# Substitutions in a minibinder against flavodoxin

The target is flavodoxin from the Terrabacteria group.

Target sequence: MADVLLVYWSGTGNTEMMAEKIKEGLENAGVFVDYKKVDEMSPSEVSSYEKVVFGCPSMGVELLEEDEFEPFFEVAEKELSGKKVALFGSYGWGEGEWMDGWIDRVKETGAVLYETGLKVNSTPSSEEEVACVQFGEGFAKF

Starting binder: NNLTPGEMAAAEADYRRVQAEFMPLLKMKRRAVRDGEPEPTPAEARRLAELKAELVRMEKYMGYDYSKN

Computed backbone of the complex, before any changes:
Amino acid sequence: MADVLLVYWSGTGNTEMMAEKIKEGLENAGVFVDYKKVDEMSPSEVSSYEKVVFGCPSMGVELLEEDEFEPFFEVAEKELSGKKVALFGSYGWGEGEWMDGWIDRVKETGAVLYETGLKVNSTPSSEEEVACVQFGEGFAKF
Amino acid sequence: NNLTPGEMAAAEADYRRVQAEFMPLLKMKRRAVRDGEPEPTPAEARRLAELKAELVRMEKYMGYDYSKN
């Protein structure tokens, strides 16, 4: 039983490209992945998984996407204590500061965070796609 | 935007100063929802909304467009 949920929101497709490669990495390591957009599940269903990957791009005010992802995450984060969590997303401006705030927020839940979140400026390059695969492979073993 | 490098640096510094006041209030609101901690007072909720609006205005001034992410 697998055992990793990968759940994400993507606007222009940059974060979705990352999600596809991270899923590939998880599958390379033999993990069965439940792969969903935030509108394809209830956030309370996150409680059923011991390992969860969340994806969301940087949006205004260096926050998570506020119409769909933030309401999902506000519920889901109540279920994260003791779970293993990985974070990813794309950004366009700044140096990816939304990820710093998101990391702090996840650590407050009592989740066990994998590394420091994977962030990519704009569209993932071929090298960054390899990094996404490696991130998924690593999280599978975490 | 048509800002000089110096004007951009000053705007970014101001943005971070406003963000430093904004984030604790946002965290208070999040902890109220997540953990049942006290909600922001009406004054704090009003301040949170004002600071968010200010950050949005500053993003436009600096030419930040998050809709492409």

Every structure and outcome here comes from a prediction, and none from a lab measurement.

## F22->L and L26->F

Is this binder improved by F22->L and L26->F?

Prediction: It appears not; binding worsens sharply.

In the binder's first helix, F22 rests against target V61 and L63, and L26 against L63. Exchanging the side chains leaves no reliable binding arrangement, suggesting that this greasy patch is particular about shape.

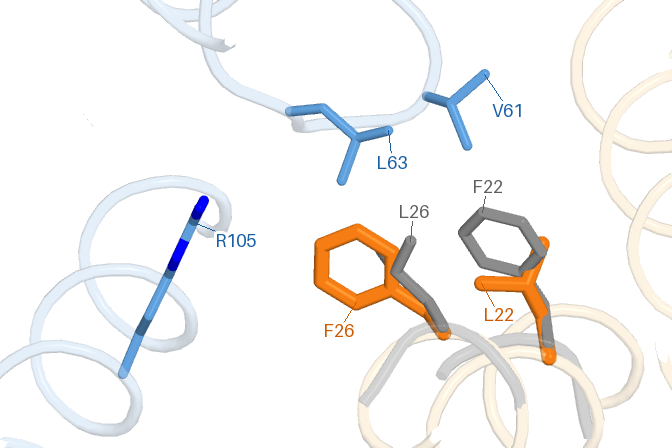
F22->L and L26->F overlaid on the earlier pose near target V61, L63 and R105, with old side chains gray, new ones orange and target residues blue. Each close-up shows one of several predicted models, with close polar atoms joined by dashes; the description keeps to bonds found in a majority of the models.

## N2->P and Y15->W

Which way does binding move with N2->P and Y15->W?

Prediction: Upward; binding improves.

Binder position 2, in the opening loop, has no lasting contact either way. In the first helix, Y15 only grazes target V61 and E62, whereas the broader tryptophan lies against both and reaches W93 and E97. That makes W15 the likelier contributor. Both substitutions enter the baseline.

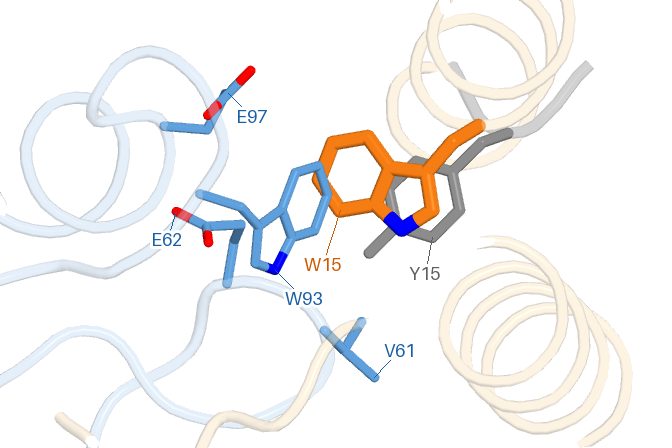
Y15->W beside target V61, E62, W93 and E97.

## R30->F and E59->K

What would you expect from R30->F and E59->K?

Prediction: Expect much weaker binding.

Binder R30, in the first helix, forms a salt bridge with target E70. E59, in the second, hydrogen-bonds to the backbone of target V61. Phenylalanine has no charge and lysine cannot accept a hydrogen bond, which may explain why the variant finds no dependable placement.

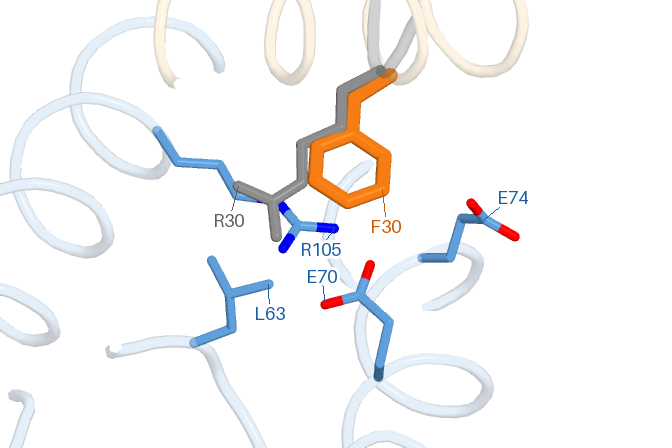
R30->F overlaid on the earlier pose near target E70, E74 and R105.

## F22->W, K68->W and N69->D

Do F22->W, K68->W and N69->D improve the binder?

Prediction: It appears not; binding is far worse.

The binder's tail normally holds target T12 through the backbone of K68 and N69, while N69 also bonds to the backbone of target S58 and G92. This variant has no convincing pose. Added bulk at 22 or 68, or extra negative charge facing an acidic target, could be responsible.

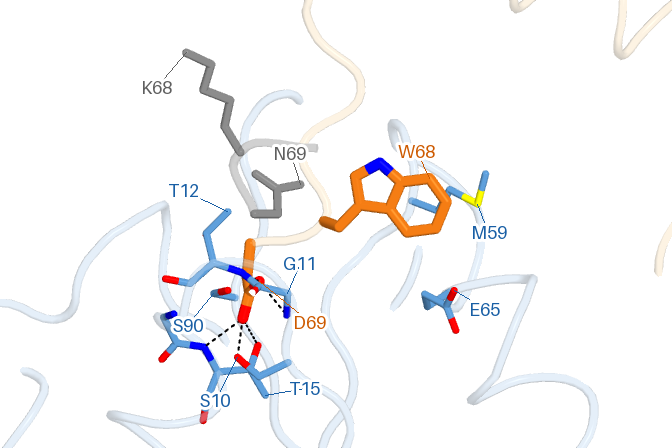
K68->W and N69->D with target G11, T12, N14 and S90.

## R16->Y and Q19->R

In which direction do R16->Y and Q19->R shift binding?

Prediction: Upward; binding strengthens.

Both sit in the binder's first helix. Y16 replaces a salt bridge to target E97 with a hydrogen bond and close packing. Q19 hardly reaches target V61 and E62, but the longer arginine donates hydrogen bonds to their backbone, a plausible source of the gain. Both are carried forward.

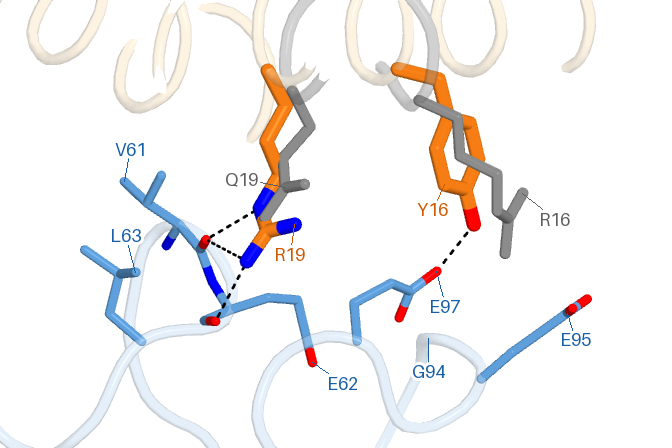
R16->Y and Q19->R near target V61, E62 and E97.

## R31->S and E59->L

What should happen with R31->S and E59->L?

Prediction: Expect considerably weaker binding.

Serine at binder position 31, in the first helix, gives up the salt bridge to target E108. L59 leans on target W93 but cannot keep the hydrogen bond to V61. Either polar loss could matter.

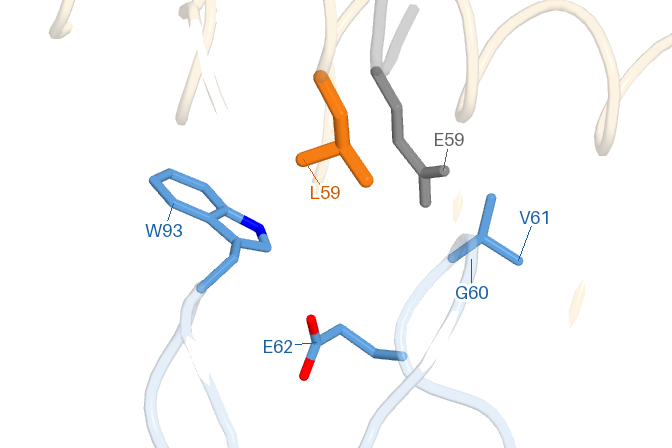
E59->L near target G60, V61 and W93.

## W15->F and Y66->L

Is the binder better with W15->F and Y66->L?

Prediction: Apparently not; binding falls steeply.

Binder F15 keeps the tryptophan's partners. In the tail, Y66 covers target M59, G60 and E62, while leucine touches G60 and W93 instead. Losing the flat ring against this loop is the more visible change, though it is not isolated.

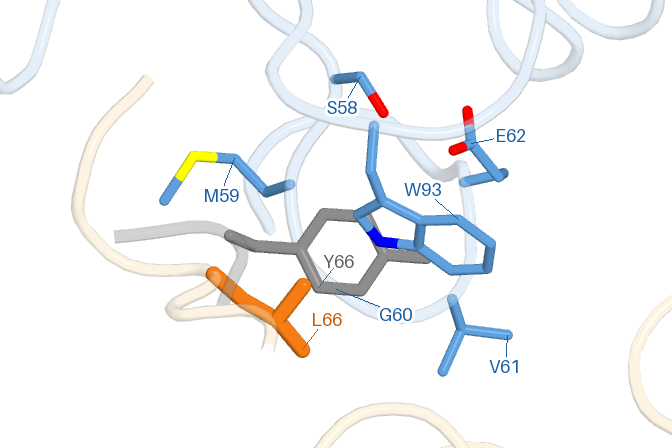
Y66->L beside target M59, G60, E62 and W93.

## Y16->F, R34->K and E59->F

Which way does binding go with Y16->F, R34->K and E59->F?

Prediction: Downward, by a wide margin.

Binder R34, in the first helix, bridges target E77 and E108; lysine retains only E77. F16 and F59 still touch the target but lose their hydrogen bonds to E97 and V61, respectively. Nonpolar contact seems a poor replacement here.

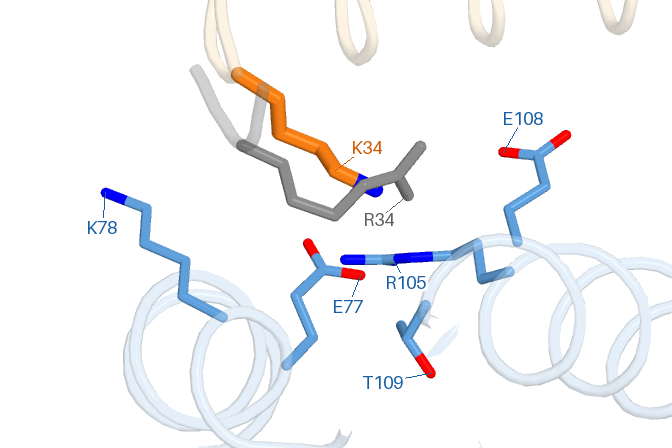
R34->K near target E77 and E108.

## Y16->E and R19->K

What would you expect of Y16->E and R19->K?

Prediction: Binding is likely to be much weaker.

Binder E16 loses contact with target E97, whose charge it now shares. K19 forms a salt bridge with target E62 but drops arginine's backbone bonds, so positive charge alone may not be enough at 19.

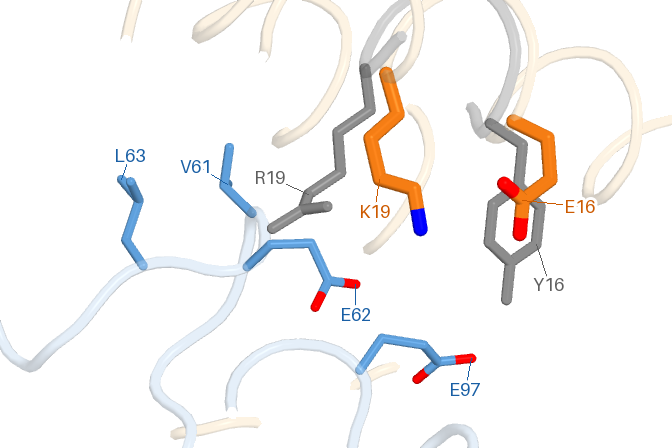
Y16->E and R19->K near target V61, E62 and E97.

## Y16->R, P40->L and Y64->R

Is the binder improved by Y16->R, P40->L and Y64->R?

Prediction: It appears so.

The restored binder R16 makes no persistent contact, nor does loop position 40. In the tail, R64 lies against target W93 as tyrosine did. Binder D65 gains contact with W93 and Y66 with S58, while W15 trades V61 and W93 for E97. Extra positive charge may suit this acidic target, but the contacts offer no clear explanation. All three join the baseline.

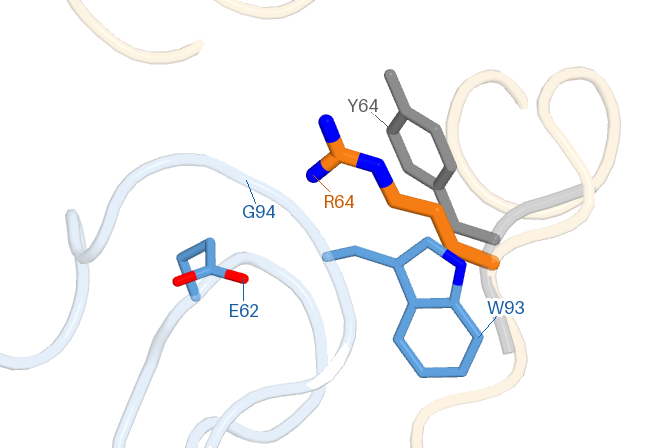
Y64->R beside target E62, W93 and G94.

## L26->F, R34->E and D65->E

How does binding shift with L26->F, R34->E and D65->E?

Prediction: Sharply downward.

No trustworthy pose emerges. In the binder, F26 may crowd target L63, E34 reverses the charge facing E77 and E108, and E65 lengthens a side chain touching W93. Their effects cannot be separated.

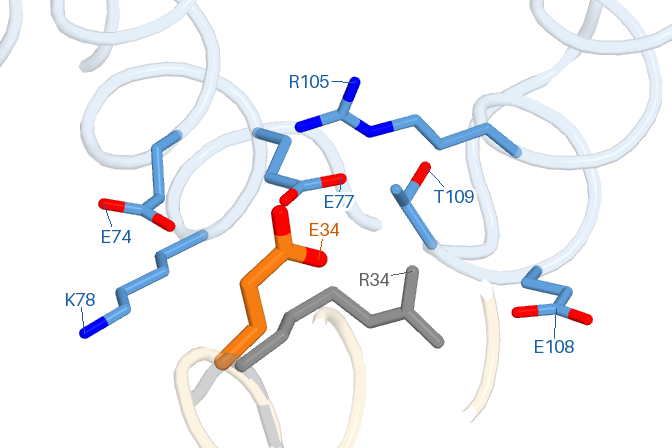
R34->E overlaid on the earlier pose near target E77 and E108.

## R34->G, K52->Y and Y66->F

What is likely with R34->G, K52->Y and Y66->F?

Prediction: Expect far weaker binding.

Glycine removes binder R34's salt bridges and may loosen the helix. In the second helix, Y52 trades lysine's salt bridge with target E66 for contact with V61. F66 lacks the hydroxyl that bonded to target E62, and touches only M59 and G60.

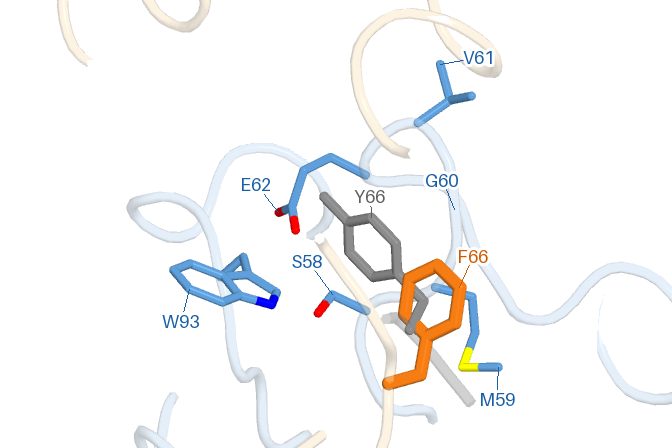
Y66->F beside target M59, G60 and E62.

## R34->T and N69->T

Do R34->T and N69->T improve the binder?

Prediction: It appears not; binding worsens.

Binder T34 touches target K78 instead of pairing with E77 and E108. T69 keeps hydrogen bonds to target T12 and S58 but loses G92. The partly preserved tail may limit the damage.

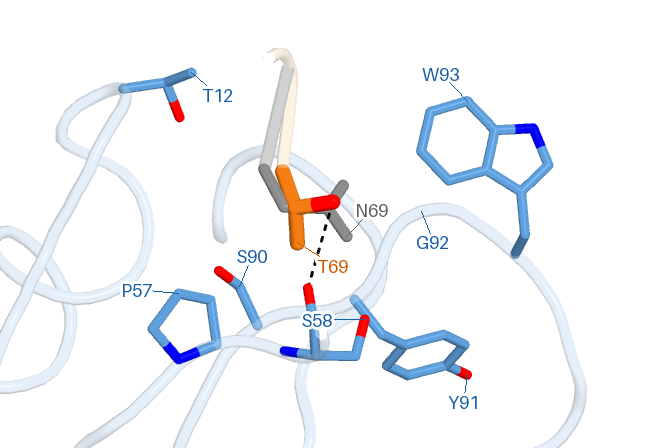
N69->T near target T12, S58, Y91 and G92.

## L26->Y, E59->L and R64->L

Which direction does binding take with L26->Y, E59->L and R64->L?

Prediction: Steeply downward.

Binder Y26 still meets target L63, and L64 still meets W93. L59 again abandons the V61 backbone for W93, making it a suspect, although the lost charge at 64 may also count.

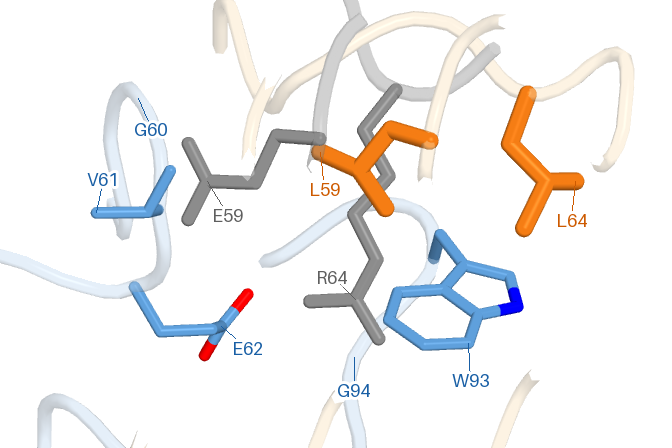
E59->L and R64->L near target V61 and W93.

## W15->H and E59->Y

What would you expect with W15->H and E59->Y?

Prediction: Much weaker binding, probably.

The smaller histidine at binder position 15 loses hold of target E62 and E97. Y59 hydrogen-bonds to target E62 rather than the V61 backbone, and the new bond apparently does not make up for these losses.

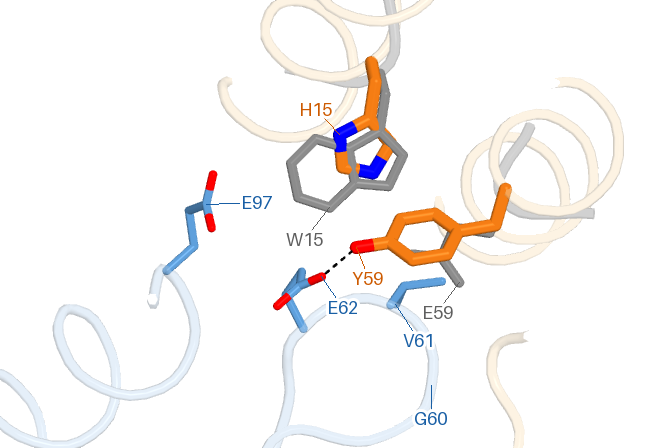
W15->H and E59->Y near target V61, E62 and E97.

## V33->A and E59->T

Is the binder helped by V33->A and E59->T?

Prediction: It seems not; binding is far worse.

In the binder's first helix, A33 loses valine's contact with target E74 and merely brushes K78. T59 scarcely reaches target V61. Both replacements look too short for their former partners.

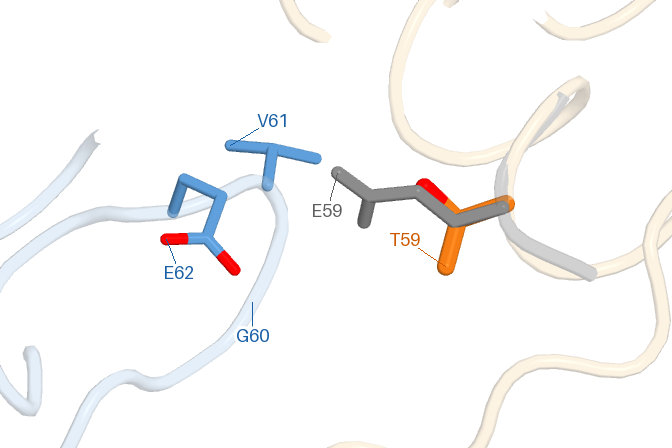
E59->T near target G60, V61 and E62.

## R34->E and D65->Q

Which way do R34->E and D65->Q move binding?

Prediction: Downward, and substantially.

Binder E34 puts a negative charge beside target E77, Q65 lets go of W93, and the binder shifts position. Repulsion plausibly contributes.

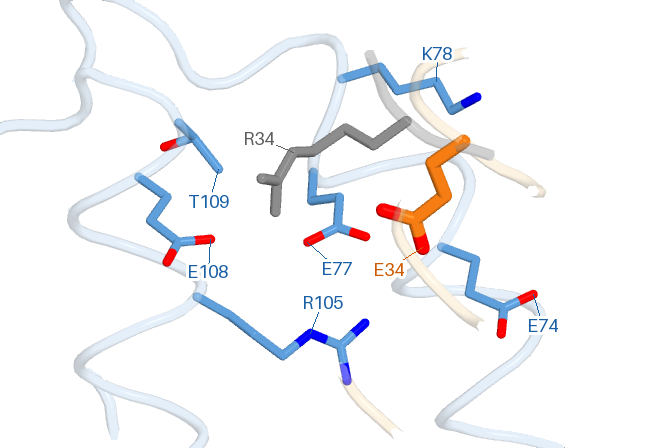
R34->E near target E77, K78 and E108.

## R30->A and R34->E

What should follow from R30->A and R34->E?

Prediction: Expect weaker binding.

Binder A30 loses the salt bridge to target E70, and E34 again faces E77. The decline is milder than with the earlier E34 variants, so charge reversal alone may not explain those. Removing binder R30 from beside the like-charged target R105 might offset some cost.

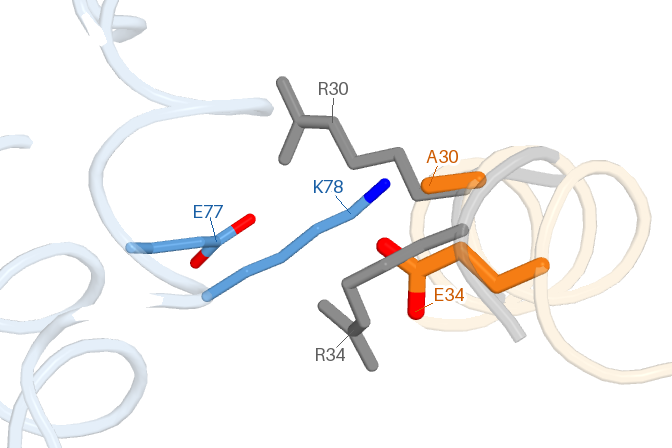
R30->A and R34->E near target E77 and K78, with the old binder overlaid on the new pose.

## R34->H and N69->Y

Is the binder improved by R34->H and N69->Y?

Prediction: It appears not; binding weakens.

Binder H34 hydrogen-bonds to target E77 but makes no salt bridge. Y69 gains hydrogen bonds to target N14, S90 and Y91 while losing those to S58 and G92. A busier tail does not rescue this variant.

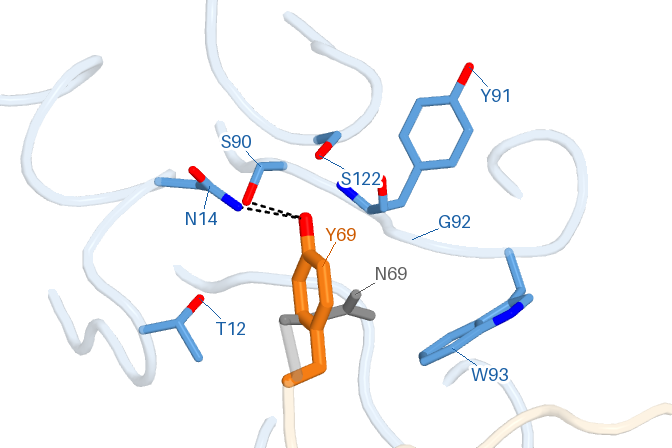
N69->Y among target T12, N14, S90, Y91 and W93.

## What the target wants

The best design carries N2->P, Y15->W, Q19->R, P40->L and Y64->R, with position 16 back at arginine. It is predicted to bind far better than the start, with a confidently modelled interface.

Final binder: NPLTPGEMAAAEADWRRVRAEFMPLLKMKRRAVRDGEPELTPAEARRLAELKAELVRMEKYMGRDYSKN

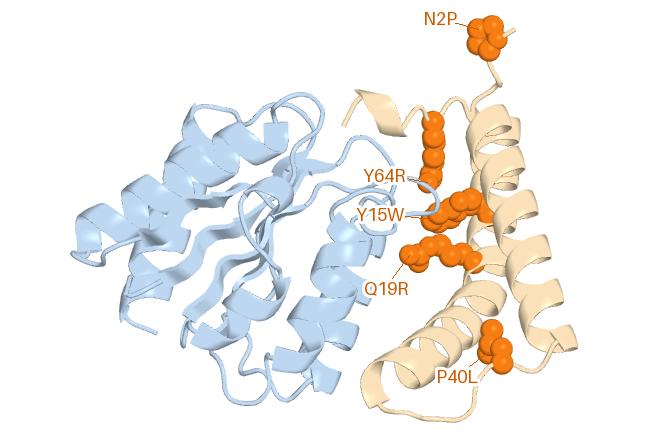
The final complex, with the target pale blue, the binder pale orange and changed side chains as orange spheres.

Because substitutions came in groups, each preference is an inference. Around target V61, E62 and L63, the predictions favor a broad ring at binder position 15, hydrophobic F22 and L26, and R19 and E59 to hydrogen-bond with exposed backbone.

Along the target's acidic helices, they favor positive side chains: binder R30 for E70, R31 for E108, and R34 for both E77 and E108. Binder K52 similarly pairs with target loop residue E66.

In the binder's tail, they favor R64 and D65 against target W93, Y66 with its ring and hydroxyl along the S58 to E62 loop, and a compact, polar N69 near T12, S58 and G92.

The predictions disfavor acidic residues at binder positions 16 and 34, bulkier residues at 22 and 26, and trading hydrogen bonds for greasy contact. Every variant that replaces binder R34 or E59 is predicted to bind more weakly.